# A nanobody against a cyprinid death domain-containing protein

The site on this death domain-containing protein from Cyprinidae posed a problem of mixed chemistry. Its helices presented hydrophobic residues among acidic ones, along with a lysine, and a tryptophan sat nearby at the end of the chain. A binder had to cover the greasy parts without stranding a charge.

Target sequence: MDEIAAKLGSQWKTLADHLEMSEKEIRVIESDSEDVELQAKMLLVAWQDREGPQATMESLVTALNSAGFNNITEGLNEFTVAFVAW

Starting nanobody: QVQLVESGGGLVQAEGSLRLSCLVSGDVKSWVLAGWYRQAPGKQREFVARIDFLDIIRYADSVRGRFTISKDNSKKTLYLQMGSLQPEDTAVYYCRLLSLYDYWGQGTQVTVSS

This is the structural model for those sequences.
Amino acid sequence: MDEIAAKLGSQWKTLADHLEMSEKEIRVIESDSEDVELQAKMLLVAWQDREGPQATMESLVTALNSAGFNNITEGLNEFTVAFVAW
Amino acid sequence: QVQLVESGGGLVQAEGSLRLSCLVSGDVKSWVLAGWYRQAPGKQREFVARIDFLDIIRYADSVRGRFTISKDNSKKTLYLQMGSLQPEDTAVYYCRLLSLYDYWGQGTQVTVSS
């Protein structure tokens, strides 16, 4: 998750729109911090919590590719993208 | 330097209550996710409870209904109110904070006697 958040950076809102995150959730993330990596982490945590059991690494990679972030997913090894439980 | 310091542990009789506190010191920008874990002797560390920046809360099945997580952002403190304690709740309890980095406390011992 940390690697994806770091690479996503300022483009996290593009992913947020693709994931259909609400405007309220996006505004909360934007107001909490100016650090784009932290903002991307907040997005990923909120998505994971919304999806529950459906929030798998496979589903995250699929969403990233669908949103046009193949450059992020292509740079990841399947073993290195293992979703770390919180 | 960020530090997480747990307090409030100790020895309590079964059916008793304890309140754990985790004080976060240092320059932490955002609390993305905060939570409690525990580890009993000879067992793997296990999830207990978490709260995120949207105030969404999750509990392990074994503690749901007995434990309550909360936070006070102004005091930089995470809490775990533990009620109806049983001997199987005996463990070292750790707080965890996800911000830019993943921070862990040193732990506080909780011992529940029968």

All structures and binding outcomes here were computed, and none was measured. Numbering is sequential along each chain, with no antibody scheme applied. Every swap was made in the nanobody, and each design was built from and compared with the best one so far, called the reference.

## CDR1 and CDR3 near the target's L38

The first design carried S30W/L100K. S30 in CDR1 had hydrogen-bonded to the target's D32 and touched its L38, while L100 in CDR3 had rested on the target's E37 and L38. Compared with the reference, the pair was predicted to reduce affinity. W30 spread over the target's D32, S33 and L38, bonding to the D32 backbone. K100 formed a salt bridge with the target's D35 and kept the backbone bond to K41, but gave up the leucine's packing. An exposed salt bridge may have been poor compensation, though neither swap was isolated.

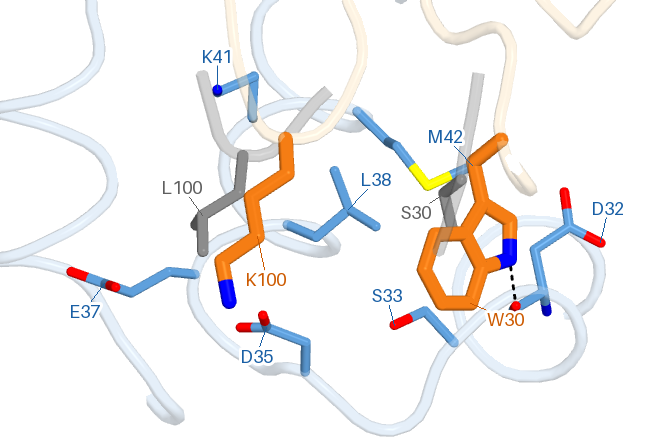
S30W/L100K near the target's D32, D35, E37 and L38, with old side chains gray, new ones orange and target residues blue. Throughout, dashed lines are the polar contacts of just the one model drawn; a bond that most other predictions lack is treated as absent in the text.

V32D changed a CDR1 valine that lay against the target's K41, M42 and V45. What it did in the model was sharply reduce binding. No reliable pose emerged. Even with a lysine nearby, a carboxylate was probably too costly to strip of water against methionine and valine.

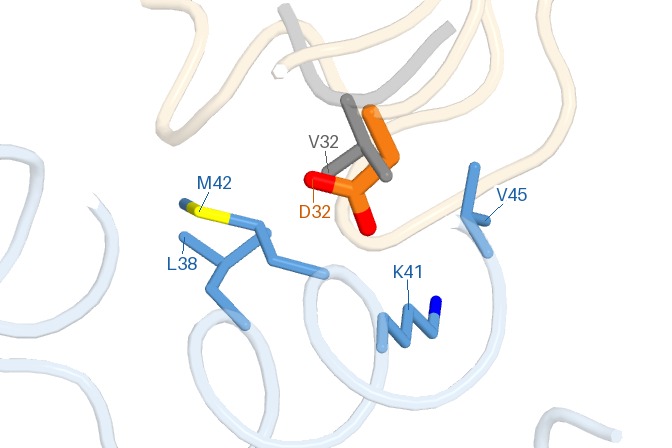
V32D, overlaid on the reference pose, beside the target's L38, K41, M42 and V45.

S30A/L100Y returned to the serine bonded to the target's D32 and the leucine lying on its E37 and L38. By the calculation, this appeared to compromise binding. A30 still touched L38 but had no hydroxyl to offer. Y100 hydrogen-bonded to E37 and kept the backbone bond to K41, while losing the leucine's packing. Either loss could have outweighed the new bond.

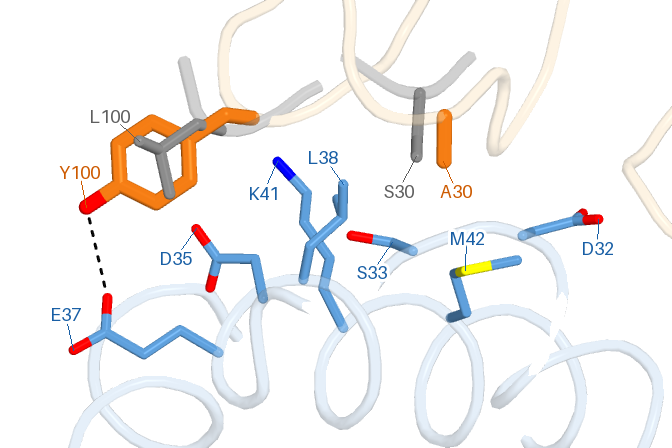
S30A/L100Y with the target's D32, E37, L38 and K41.

## CDR2 and CDR1 across the helical face

F53L replaced the CDR2 ring that sat among the target's V28, I29, M42 and A46. In silico, it lowered affinity steeply. The model could not place the nanobody with confidence. Leucine is hydrophobic too, so the patch probably needed the size and flat shape of phenylalanine.

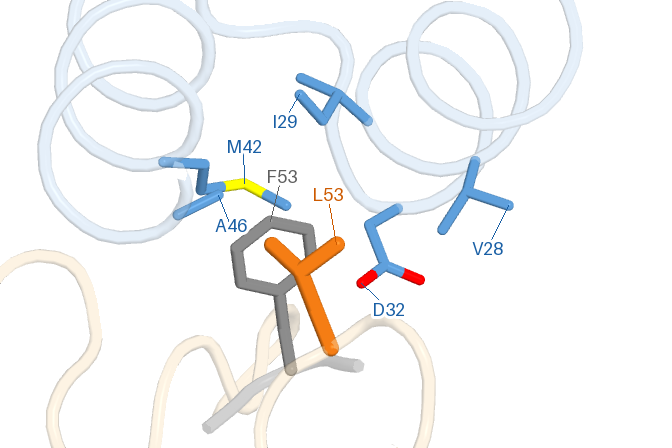
F53L among the target's V28, I29, M42 and A46.

S30F, on its own, exchanged the serine that met the target's D32 and L38 for an aromatic ring. It was a large predicted loss for binding, and no dependable pose was found. The ring could not replace the hydroxyl's hydrogen bond. Bulk alone was an incomplete explanation, since the larger W30 had found a pose, albeit alongside another swap.

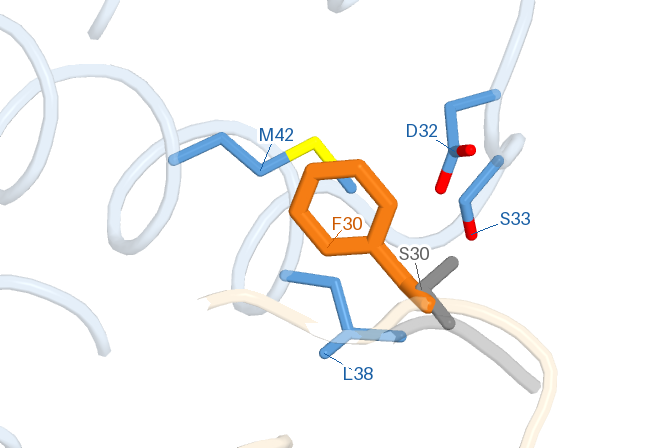
S30F, superimposed on the reference pose, near the target's D32, S33 and L38.

S30D put a carboxylate where the serine had bonded to the target's D32 and touched L38. With it in place, predicted binding fell. D30 bonded to the target's S33 instead and contacted L38 and M42. An acid was likely a poor neighbor for the target's aspartate, and none of the replacements at this position had kept the serine's bond to that side chain.

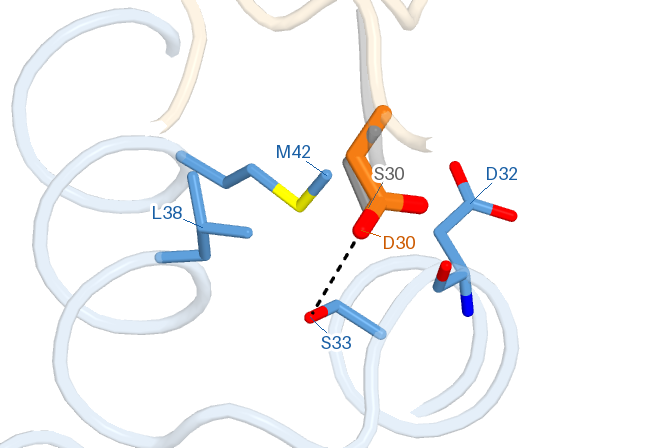
S30D beside the target's D32, S33, L38 and M42.

L33Y enlarged the CDR1 leucine that leaned on the target's W86. Relative to the reference, it was predicted to weaken affinity. Y33 lay against the target's V45 instead, and the nanobody's S30 lost touch with the target's L38. The ring may have fitted awkwardly enough to shift the loop.

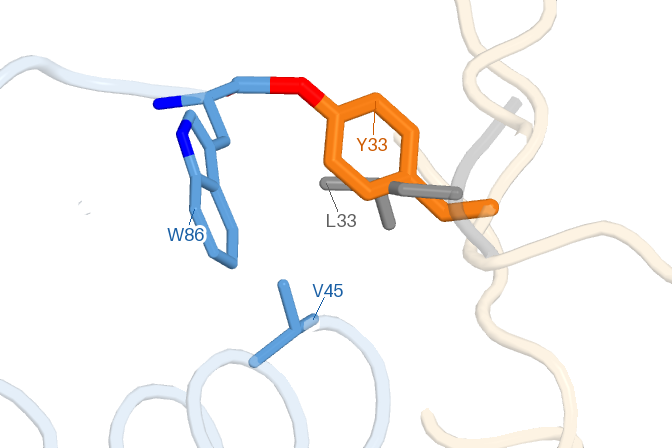
L33Y with the target's V45 and W86.

D52Y/S99G altered two loops. D52 in CDR2 had sat close to the like-charged D49 of the target, and S99 in CDR3 had made a backbone hydrogen bond to the target's K41. The computed effect was a severe drop in binding, with no trustworthy pose. Tyrosine may have crowded the interface, or glycine may have loosened CDR3; the two could not be told apart.

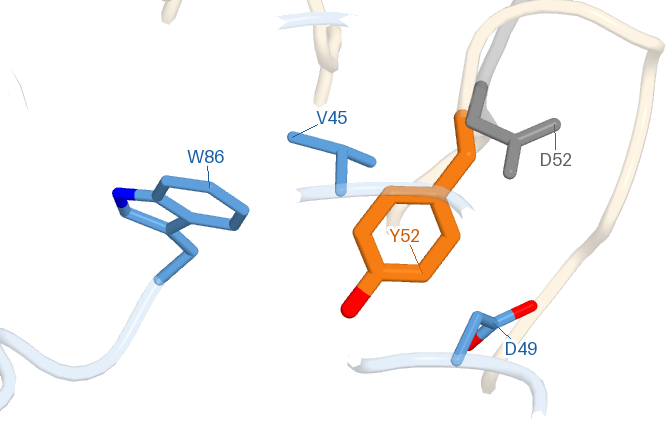
D52Y, placed on the reference pose, near the target's V45, D49 and W86.

V32I/D55G added a carbon to the valine on the target's K41, M42 and V45, and removed a CDR2 aspartate that had no consistent contact. In the model, the pair appeared to boost binding, and this design became the reference. I32 kept the valine's partners and also reached the target's L38, while G55 stayed out of contact. The nanobody's L54 now met the target's E25, L98 met K41, and R96 bonded to the A85 backbone. Fuller hydrophobic packing was a plausible cause, but so was shedding a negative charge near an acidic target, or a change in the shape of CDR2.

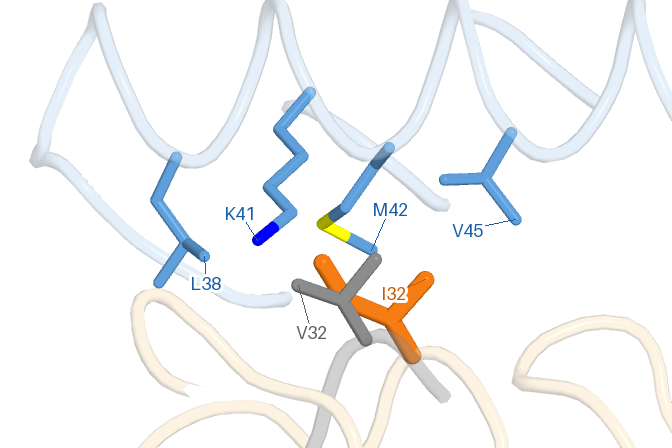
V32I against the target's L38, K41, M42 and V45.

## The region from the target's V28 to D49 and W86

G35P/R50K changed a CDR1 glycine that only grazed the target's W86, and a CDR2 arginine that touched W86 and formed a salt bridge with the target's D49. In silico, affinity was lower. K50 kept the salt bridge but left W86, and P35 made no lasting contact. In CDR3, L98 lost the target's K41 and L100 lost its E37. Proline may have strained the backbone, or lysine may have been a poor substitute for arginine's broad guanidinium group.

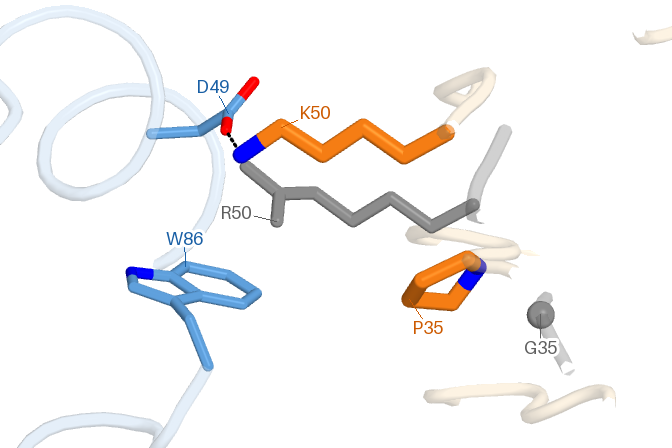
G35P/R50K near the target's D49 and W86.

F53Y added a hydroxyl to the ring nestled among the target's V28, I29, M42 and A46. It was a heavy loss for predicted binding, and the model settled on no convincing pose. The hydroxyl probably had neither room nor a partner in this nonpolar spot. Together with F53L, this suggested a close fit to phenylalanine.

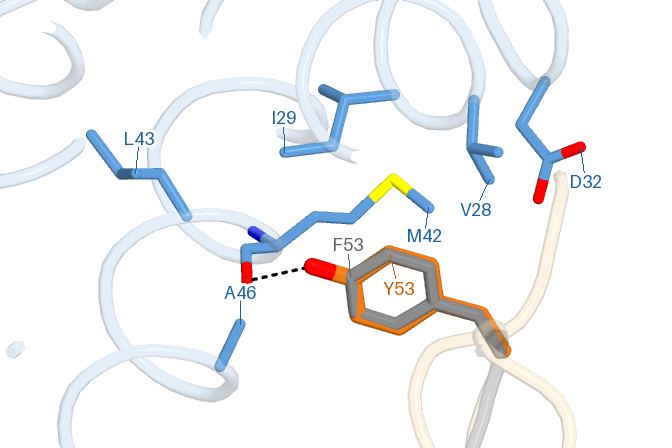
F53Y among the target's V28, I29, M42, L43 and A46.

L33F replaced a leucine that, in the current reference, touched both V45 and W86 of the target. With the ring in place, modelled binding fell sharply, and the complex could not be posed reliably. As with tyrosine, a rigid aromatic seemed to suit this space less well than leucine, although there were no contacts to show why the drop was so large.

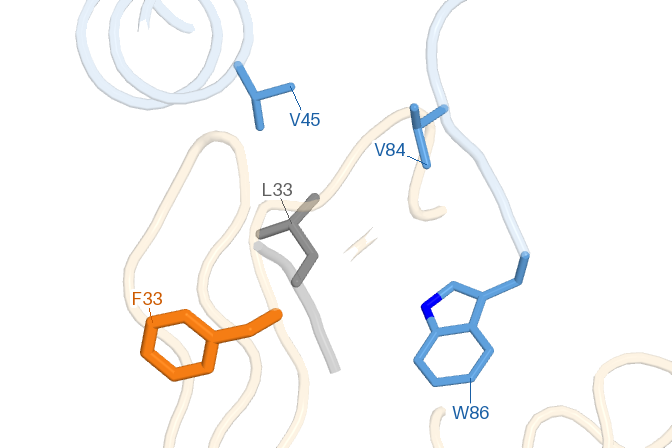
L33F beside the target's V45, V84 and W86.

R50K/L54V shortened two CDR2 residues: the arginine on the target's D49 and W86, and the leucine on its E25 and V28. Against the reference, the pair was predicted to reduce affinity. This time K50 retained both the salt bridge and the W86 contact, while V54 lost both of the leucine's partners and touched the target's K24 instead. That pointed toward lost packing at position 54, but lysine had now appeared in two weaker designs and could not be cleared.

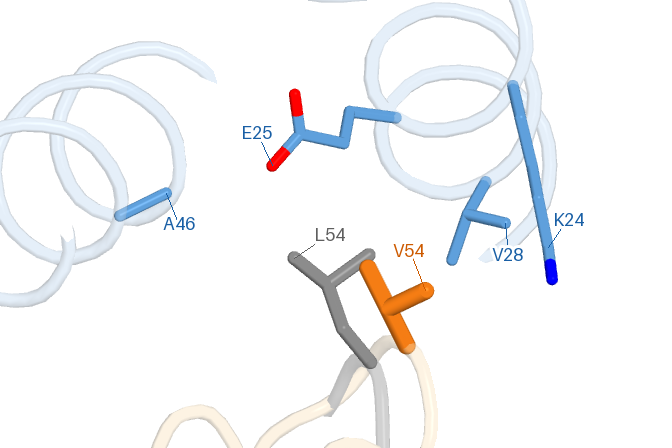
L54V near the target's K24, E25 and V28.

D52T removed the CDR2 carboxylate that sat close to the target's D49. What this did, by prediction, was boost binding, and the design became the reference, keeping V32I/D55G. T52 rested against D49, although the nanobody's L33 lost its contact with the target's V45. A small neutral side chain probably relieved the repulsion between the acids without demanding the room that tyrosine would need.

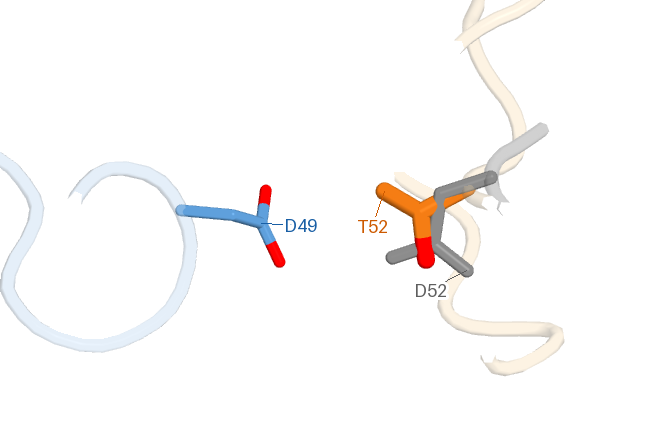
D52T next to the target's D49.

L33F/R50V combined a change to the leucine on the target's W86 with removal of the arginine that engaged its D49 and W86. According to the model, this appeared to compromise binding. F33 did find a place here, against the target's V45, V84 and W86, so the ring was not excluded in every setting. V50, however, made no stable contact, and the nanobody's R58 lost its bond to the D49 backbone. The lost polar contacts were a likely cost, though phenylalanine may have contributed.

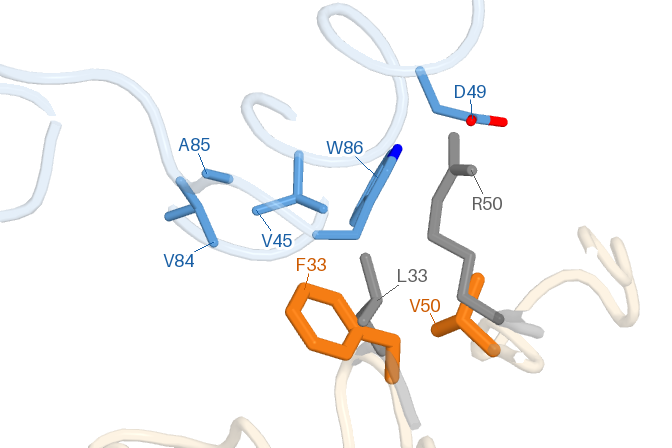
L33F/R50V with the target's V45, D49, V84 and W86.

I57T changed a CDR2 isoleucine that had no persistent contact with the target. In silico, it left affinity essentially unaltered, and it was not carried forward. T57 also stayed clear of the target, which probably explained the indifference. The nanobody's L33 regained the target's V45, to no evident benefit.

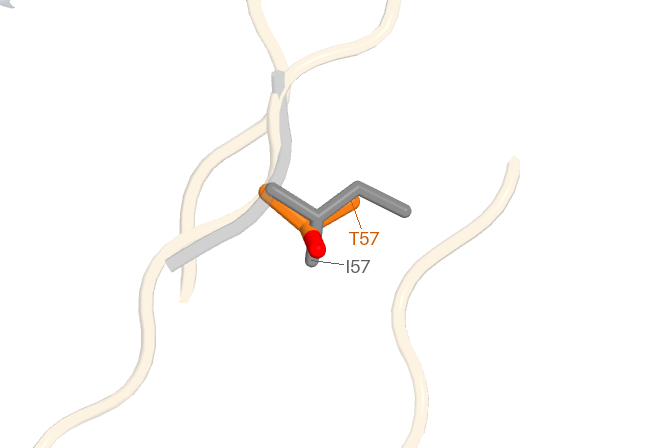
I57T, with no target residue close enough to be drawn.

## The whole interface

The best design overall carried V32I/D52T/D55G. It was predicted to bind far better than the starting nanobody, and its modelled interface was moderately confident.

Final sequence: QVQLVESGGGLVQAEGSLRLSCLVSGDVKSWILAGWYRQAPGKQREFVARITFLGIIRYADSVRGRFTISKDNSKKTLYLQMGSLQPEDTAVYYCRLLSLYDYWGQGTQVTVSS

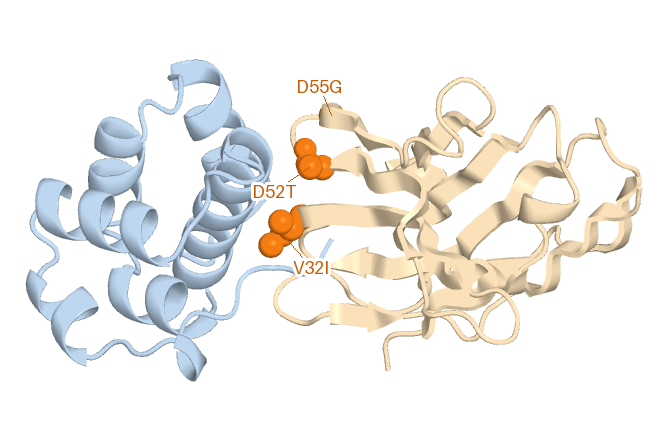
The final complex, with the target pale blue, the nanobody pale orange and side chains that differ from the start as orange spheres.

The predictions favored a closely fitted hydrophobic center: phenylalanine at binder position 53 on the target's V28, I29, M42 and A46, and a branched aliphatic residue at 32 on its K41, M42 and V45. Isoleucine served there in the best design, though it arrived together with G55. Leucine was preferred at binder position 33, beside the target's W86, and was retained at 54 and 100, where replacements were tried only in pairs.

Around that center, they favored serine at binder position 30 for the target's D32. For the target's D49, they favored a small neutral residue at 52, with the nanobody's R50 and R58 supplying positive charge. The backbone of binder positions 99 and 100 held the target's K41, while position 57 tolerated a polar swap.

The choices to avoid, by these predictions, were an acid at binder position 30, 32 or 52, an aromatic ring at 30 or 33, and even conservative changes to F53.